The target is a glutathione S-transferase from Actinomycetota, possibly a single domain of it: MMQPIFHIATVADWEAAQRSGAYTTSTRGRTLAEEGFIHASRTEQVAPVFERYYRDAGEPLVLLVVDPDRLSAEVRVEPVGADTYPHVYGPIDPAAVVEVHPLDADGRWGQSRDQR

The starting binder is a nanobody (VHH), numbered sequentially along its chain: QVQLQESGGGSVQAGGSLKLSCAASGRISSIWLMGWFRQAPGQDREFVATIIDDGSAYYADSVKGRFTISRDNAKNTGYLQMNSLKPEDTAVYYCAAYVDRSRASGVLRVYWGQGTQVTVSS

The two are predicted to dock like this:
């Protein structure tokens, strides 16, 4: 049983991917082609990734919950600094996204959005 | 089980105005985001404007200052006021709604309207 992985996306990029059949943004403003992979997160890594790369996005954000068993691309857990992150080596098929959550201005979602 | 119905499209001369409406019906707990996207012949569907449930609105650069998005949460209806229309605004305009399902604790589903044609003549 593989744990879900998480990706922060703009609504605009997510809508484009659903039409094209391929999600290809790695981190904010960086493509799969530029990076070689799409950066993803474990649950606890979402907040720091939001803080580092997305706080000033200036457009609505969603959290994509990705089922790795539905991906055609390989997922590798690789070191970045003192931590490891799941990296998706290829496009994310929108059918692999099993949940979409709003991400608020402080990077909270789901139950964490309700706690203030 | 959510349906979106656009209205308000049509033909106008350049410089004219139109107001689009998007009424959502069906099993709706709340709507997080309502938005408008457009597709001209031979082009990809592009973002036009969105408004989230706190009233924050976001616009494509090409429409800023000319278009205003608003919503009436009691009626589950979004509006796009389009002023100073240009021929390049000619497209099919699609309403989208990201609906928060009460049973799914913040999980969103997106619904789309069938589109409404806007034609701006020179």
């Amino acid at each position: 049983m593989m744990q879900p992985i998480f990706h922060i996306a703009t609504v605009a990029d997510w809508e484009a991917a659903q039409r094209s059949g391929a999600y290809t943004t790695s981190t904010r403003g960086r493509t799969l082609a530029e990076e070689g992979f799409i950066h993803a997160s474990r649950t606890e890594q979402v907040a720091p990734v939001f803080e580092r790369y997305y706080r000033d996005a200036g457009e609505p954000l969603v959290l994509l919950v990705v089922d790795p068993d539905r991906l055609s691309a390989e997922v590798r857990v690789e070191p970045v600094g003192a931590d490891t992150y799941p990296h998706v080596y290829g496009p994310i098929d929108p059918a692999a996204v099993v949940e979409v959550h709003p991400l608020d201005a402080d990077g909270r979602w789901g139950q964490s959005r309700d706690q203030r | 089980q959510v349906q979106l119905q656009e209205s308000g499209g049509g033909s106008v001369q350049a410089g004219g105005s139109l107001k689009l409406s998007c009424a959502a019906s069906g099993r709706i707990s709340s709507i997080w985001l309502m938005g408008w996207f457009r597709q001209a012949p031979g082009q990809d569907r592009e973002f036009v404007a969105t408004i989230i449930d706190d009233g924050s609105a976001y616009y494509a650069d090409s429409v800023k200052g000319r278009f205003t998005i608003s919503r009436d949460n009691a009626k589950n209806t979004g509006y796009l006021q389009m002023n100073s229309l240009k021929p390049e605004d000619t497209a099919v305009y699609y309403c989208a709604a990201y609906v928060d399902r009460s049973r799914a604790s913040g999980v969103l589903r997106v619904y789309w309207g069938q589109g409404t044609q806007v034609t701006v003549s020179s």

All structures here are computed, so every effect on binding is a prediction rather than a measurement.

The first mutant is Y58P, in the binder's CDR2, where the tyrosine lies against target loop residues G58, E59 and P60. The replacement is predicted to weaken binding. No reliable bound structure emerges, but proline probably cannot cover the loop as the aromatic ring does, and it may distort the binder's backbone. The starting design stays as the baseline, the best design so far, on which each mutant is built and against which it is judged.

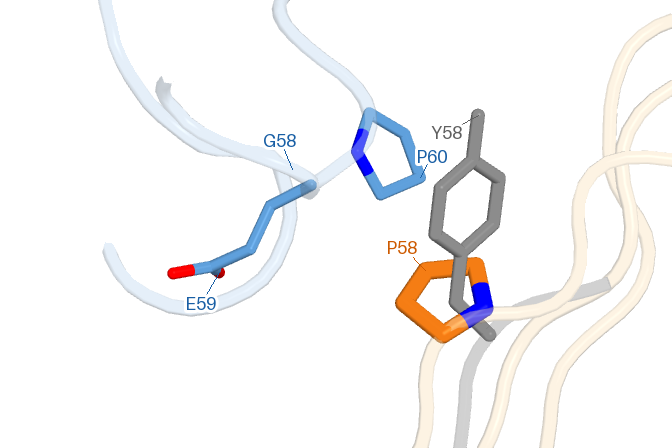
Y58P beside target G58, E59 and P60, with the old side chain in gray, the new one in orange and target residues in blue. These views use one predicted model apiece and draw its polar contacts as dashes; a bond that most other predictions lack is treated as absent in the text.

L108A changes a CDR3 leucine that rests on target V100, H101 and P102 and shares a main-chain hydrogen bond with V100. Weaker binding is predicted. Alanine keeps that bond and still touches target P102, but the other packing disappears, and binder Y98 loses contact with target W14. The backbone pairing apparently needs support from a side chain that fills the space beside it.

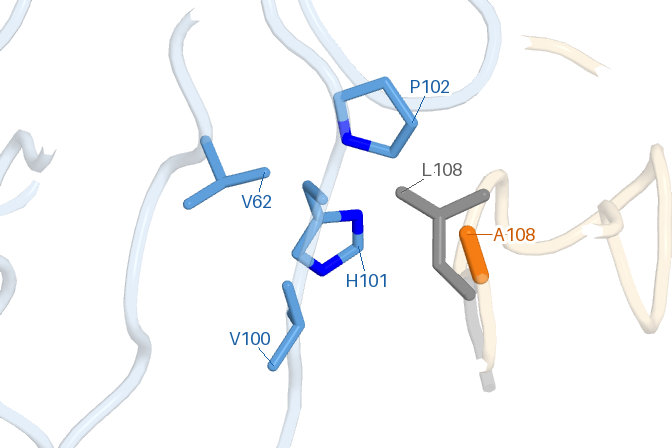
L108A with target V62, V100, H101 and P102.

L108M puts methionine in place of the same leucine, alongside target V100 to P102. This is predicted to weaken binding sharply, and the complex cannot be modeled with confidence. Methionine is similarly hydrophobic but unbranched and more flexible, which suggests that the site depends on leucine's shape as well as its nonpolar character.

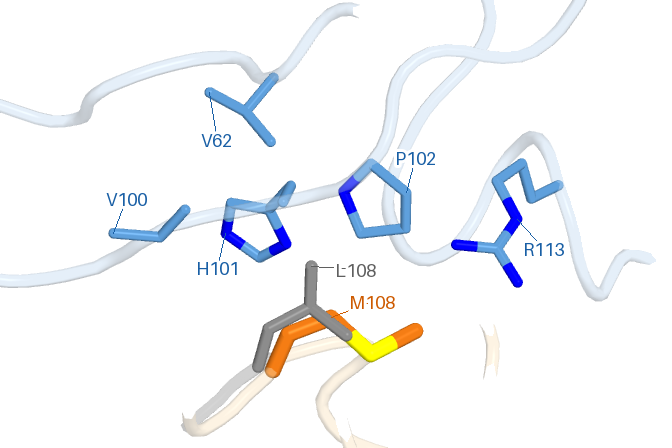
L108M among target V62, V100, H101, P102 and R113.

D100Y replaces a CDR3 aspartate that has no lasting contact with the target. The mutant is predicted to strengthen binding greatly and becomes the baseline. The new tyrosine sits against target P102. Aromatic rings stack well on proline, so the likely gain is added buried surface where the short, charged side chain offered little.

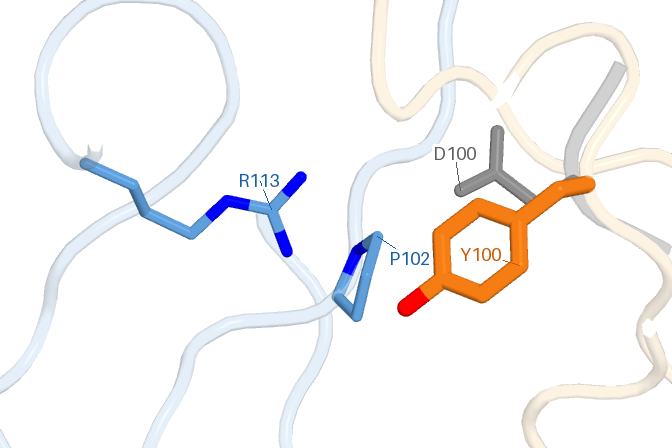
D100Y near target P102 and R113.

With D100Y in place, R103P alters another CDR3 residue that makes no consistent target contact. Predicted binding is essentially unchanged, and the replacement is not kept. The proline's backbone forms a hydrogen bond with that of target R113, and binder Y100 also comes to lie against R113. These additions may do little more than replace interactions with water.

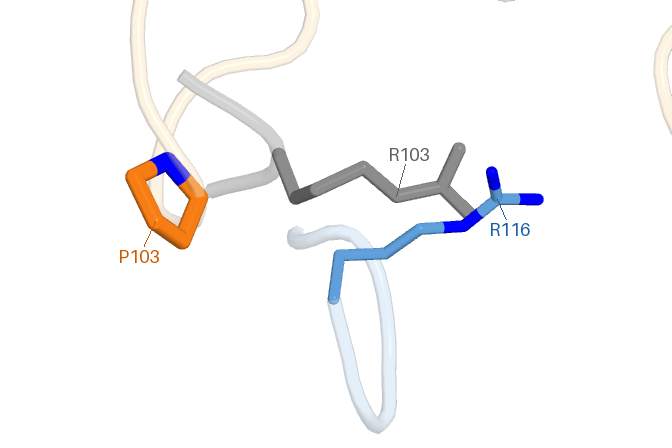
R103P shown with target R116.

R103L exchanges the same unengaged arginine for leucine. Again the prediction is for about the same binding, so arginine stays. Hydrogen bonds appear from the backbone of binder L103 to target S112 and from that of binder G106 to target H101, while binder Y100 meets target R113. Side-chain identity at position 103 seems to matter little, and extra modeled contacts need not bring a benefit.

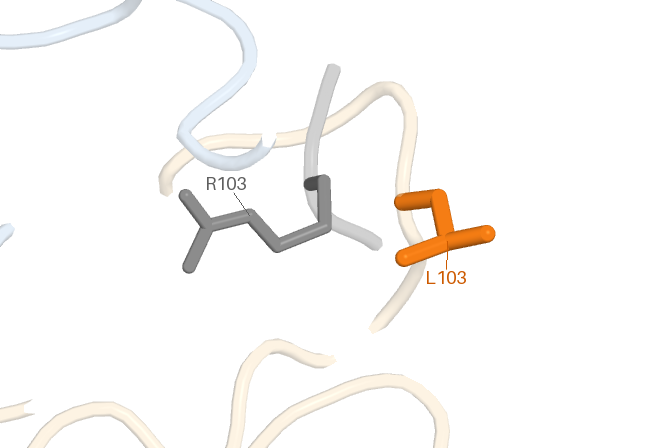
R103L, with no target residue near enough to be drawn.

In CDR1, L33M replaces a leucine that touches target V11 and P60. It is predicted to weaken binding. Methionine reaches both of those residues, but binder I52 loses target P60 and binder Y98 loses target W14. The cost therefore looks indirect: the longer side chain may unsettle the fit of its neighbors.

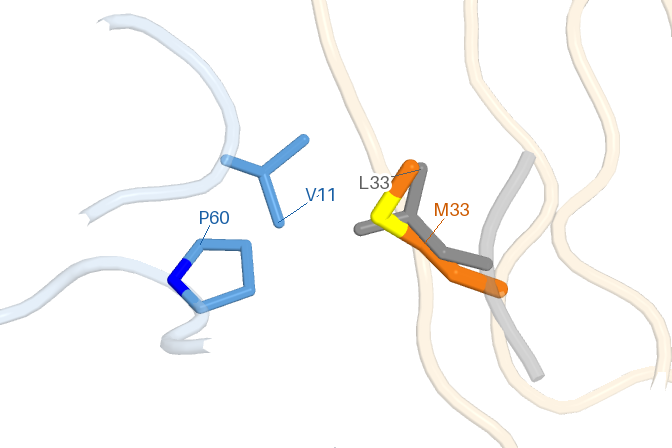
L33M next to target V11 and P60.

Y58W enlarges the CDR2 ring that covers target G58, E59 and P60. Binding is predicted to weaken. Tryptophan retains these contacts and adds a hydrogen bond to the backbone of target G58, yet binder I52 no longer touches target P60. The bulkier ring plausibly disturbs the packing around that proline by more than the new bond repays.

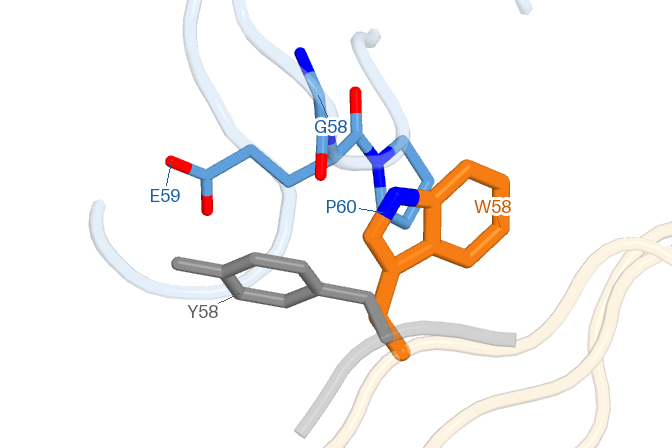
Y58W against target G58, E59 and P60.

Y98R changes a CDR3 tyrosine that lies on target helix residues V11, W14 and E15 and hydrogen-bonds to E15. The prediction is for much weaker binding, with no dependable bound arrangement to inspect. Arginine could in principle pair with the glutamate, but it probably brings a charge onto the nonpolar surface that the ring covered.

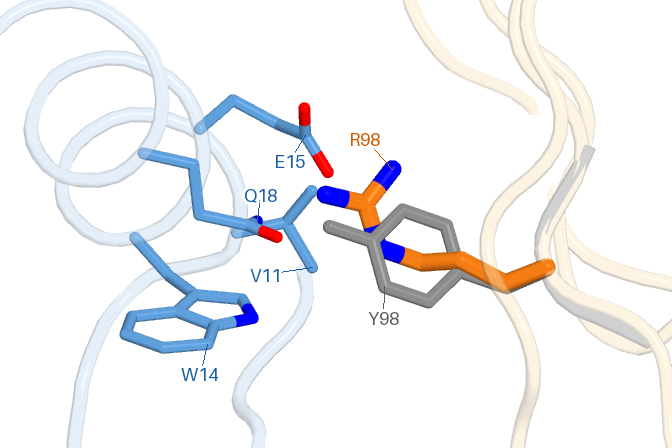
Y98R laid onto the baseline's pose, with target V11, W14, E15 and Q18.

Y98W offers a larger aromatic ring in place of the tyrosine on target V11, W14 and E15. This replacement is predicted to weaken binding. Tryptophan stays on target V11 and W14 and reaches V62, but gives up both the packing and the hydrogen bond with E15. Tyrosine seems to suit the site because it combines a ring for the nonpolar patch with a hydroxyl placed for the glutamate.

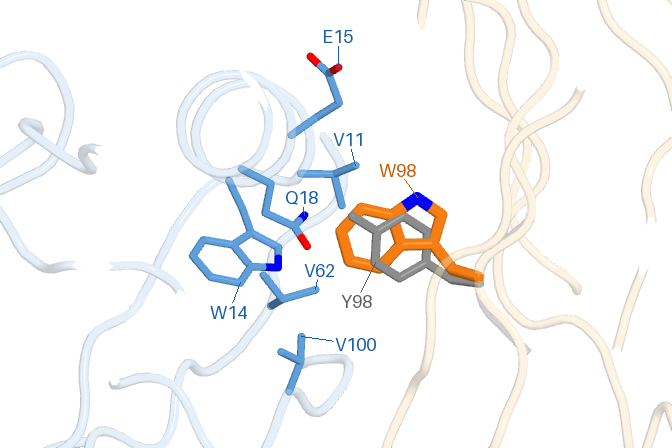
Y98W among target V11, W14, E15, Q18, V62 and V100.

G106I adds a side chain to a CDR3 glycine that only grazes target V100, H101 and P102. The mutant is predicted to bind more weakly. Isoleucine contacts target H101 and the stretch from G110 to R113, and binder S30, Y100 and A104 all pick up interactions with target R113, while binder V107 loses target H101. The contacts alone do not explain the result, though a bulky hydrophobic group may be a poor match for these largely polar surroundings.

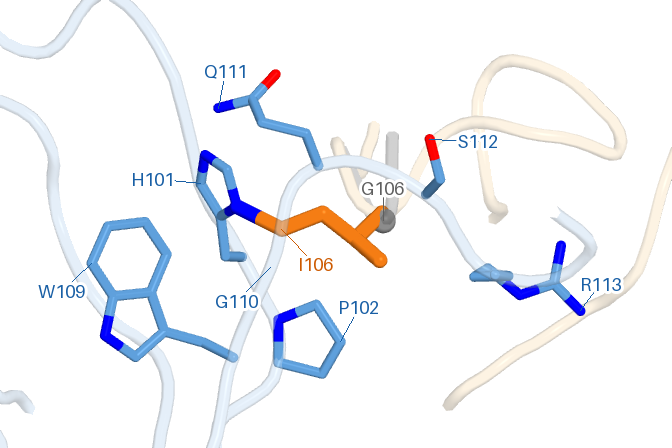
G106I with target H101, P102 and W109 through R113.

Y98E substitutes an acid for the binder tyrosine that covers target V11 and W14 and bonds to E15. A large loss of binding is predicted. The binder cannot be placed reliably, but the probable causes are removal of the ring and repulsion between the new glutamate and target E15.

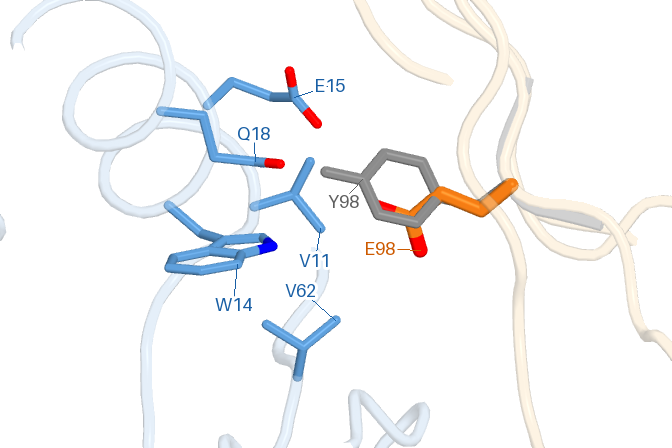
Y98E overlaid on the baseline's pose, near target V11, W14, E15, Q18 and V62.

Y98K places lysine at the same position, where tyrosine meets target V11, W14 and E15. It too is predicted to weaken binding severely and yields no trustworthy complex. Since charges of either sign fare much worse than tyrosine, and tryptophan costs less, aromatic packing appears more important here than charge pairing.

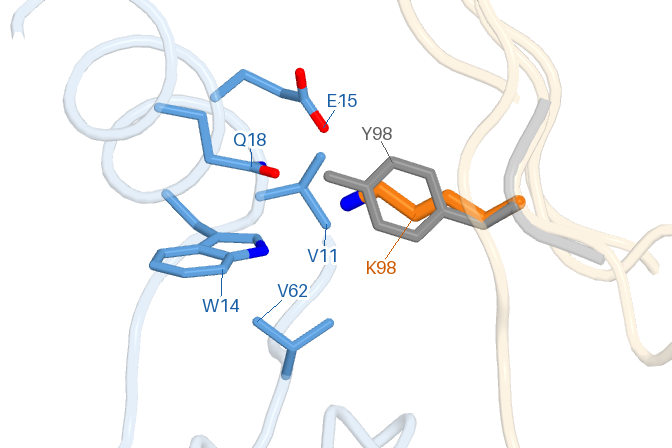
Y98K set on the baseline's pose, with target V11, W14, E15, Q18 and V62.

G106S gives a small polar side chain to the CDR3 glycine that skims target V100 to P102. It is predicted to strengthen binding and joins D100Y in the baseline. Serine hydrogen-bonds to target H101 and to the backbone of target G110, against which it also rests. Binder Y100 gains contact with target R113, and the main chain of binder R103 pairs with those of target R113 and D114. Similar R113 contacts arose earlier without benefit, so the likelier explanation is the serine hydroxyl, which finds polar partners with little added bulk.

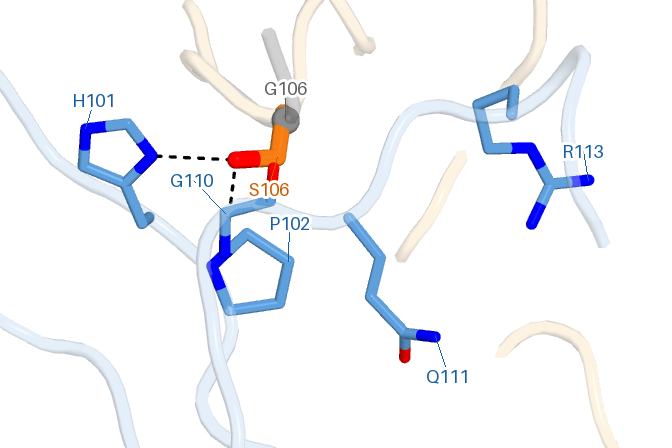
G106S beside target H101, P102, G110, Q111 and R113.

On this baseline, W32I replaces a CDR1 tryptophan that spans target V11, P60, V62 and P102. Binding is predicted to weaken drastically, and the bound position becomes uncertain. Isoleucine is hydrophobic but presumably too small to bridge these separate segments of the target as the broad indole ring does.

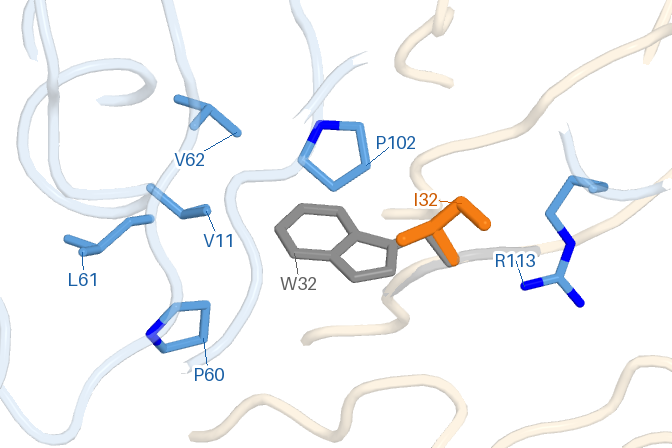
W32I laid onto the baseline's pose, with target V11, P60, L61, V62, P102 and R113.

L108F introduces a ring in place of the CDR3 leucine that lies along target V100, H101 and P102. The replacement is predicted to weaken binding greatly. Phenylalanine preserves that packing and the main-chain bond to target V100. Elsewhere, binder Y100 gains a hydrogen bond to target R116, and binder S106 gains a backbone bond to target H101 and contact with Q111. However, S106 loses its bond to target G110, and binder Y98 leaves target W14. The ring may push CDR3 out of its preferred fit, although the contacts do not fully account for so large an effect.

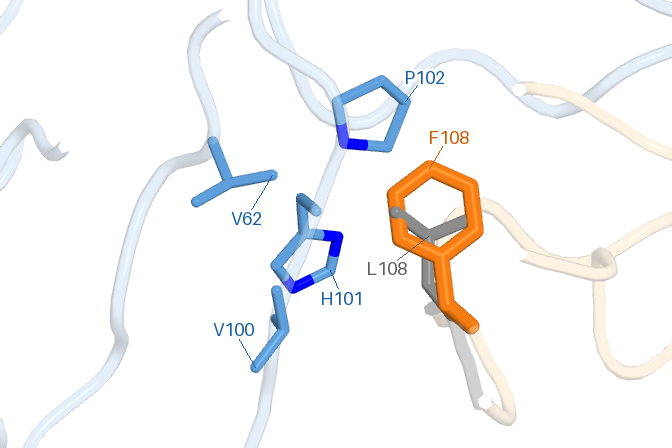
L108F with target V62, V100, H101 and P102.

The best design overall is D100Y+G106S, which has a confidently modeled interface and is predicted to bind much more strongly than the starting nanobody.

Its sequence is: QVQLQESGGGSVQAGGSLKLSCAASGRISSIWLMGWFRQAPGQDREFVATIIDDGSAYYADSVKGRFTISRDNAKNTGYLQMNSLKPEDTAVYYCAAYVYRSRASSVLRVYWGQGTQVTVSS

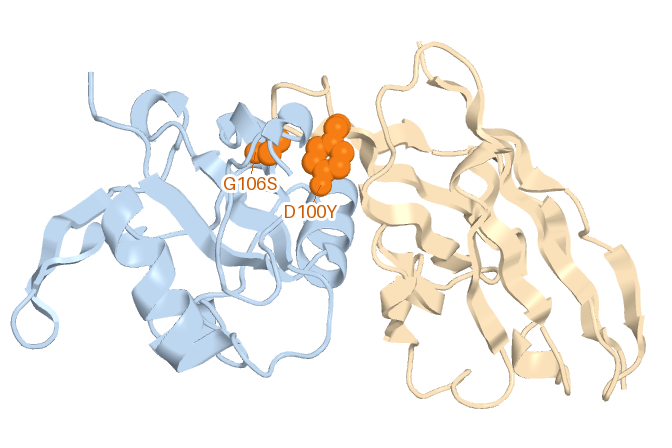
The whole D100Y+G106S complex, with the target in pale blue, the binder in pale orange and the replaced side chains as orange spheres.

For this target, the predictions favor a binder that closely covers the nonpolar surface formed by target V11, W14, P60, V62 and P102. On the binder, that means a broad tryptophan at 32, branched leucines at 33 and 108, and tyrosines at 58 and 98. Binder Y58 and I52 share target P60, binder Y98 supplies both a ring and a hydrogen bond to target E15, and binder L108 pairs its backbone with target V100. The predicted gains come from CDR3 positions that start with little or no contact: a tyrosine at 100 to lie on target P102 and R113, and a small serine at 106 to bond with target H101 and G110. The final model also has salt bridges from binder D53 to target R113 and from binder R103 to target D114, and framework residues F37 and W112 against target E15, though no mutant isolates their value.

The predictions disfavor charge at binder position 98, loss of the ring at 32 or 58, larger rings at 58 or 98, and hydrophobic bulk at 106. They also disfavor trading the leucines for the other nonpolar shapes tried: methionine at 33, and alanine, methionine or phenylalanine at 108. New contacts appear to help only when they suit the local chemistry and leave the existing packing intact.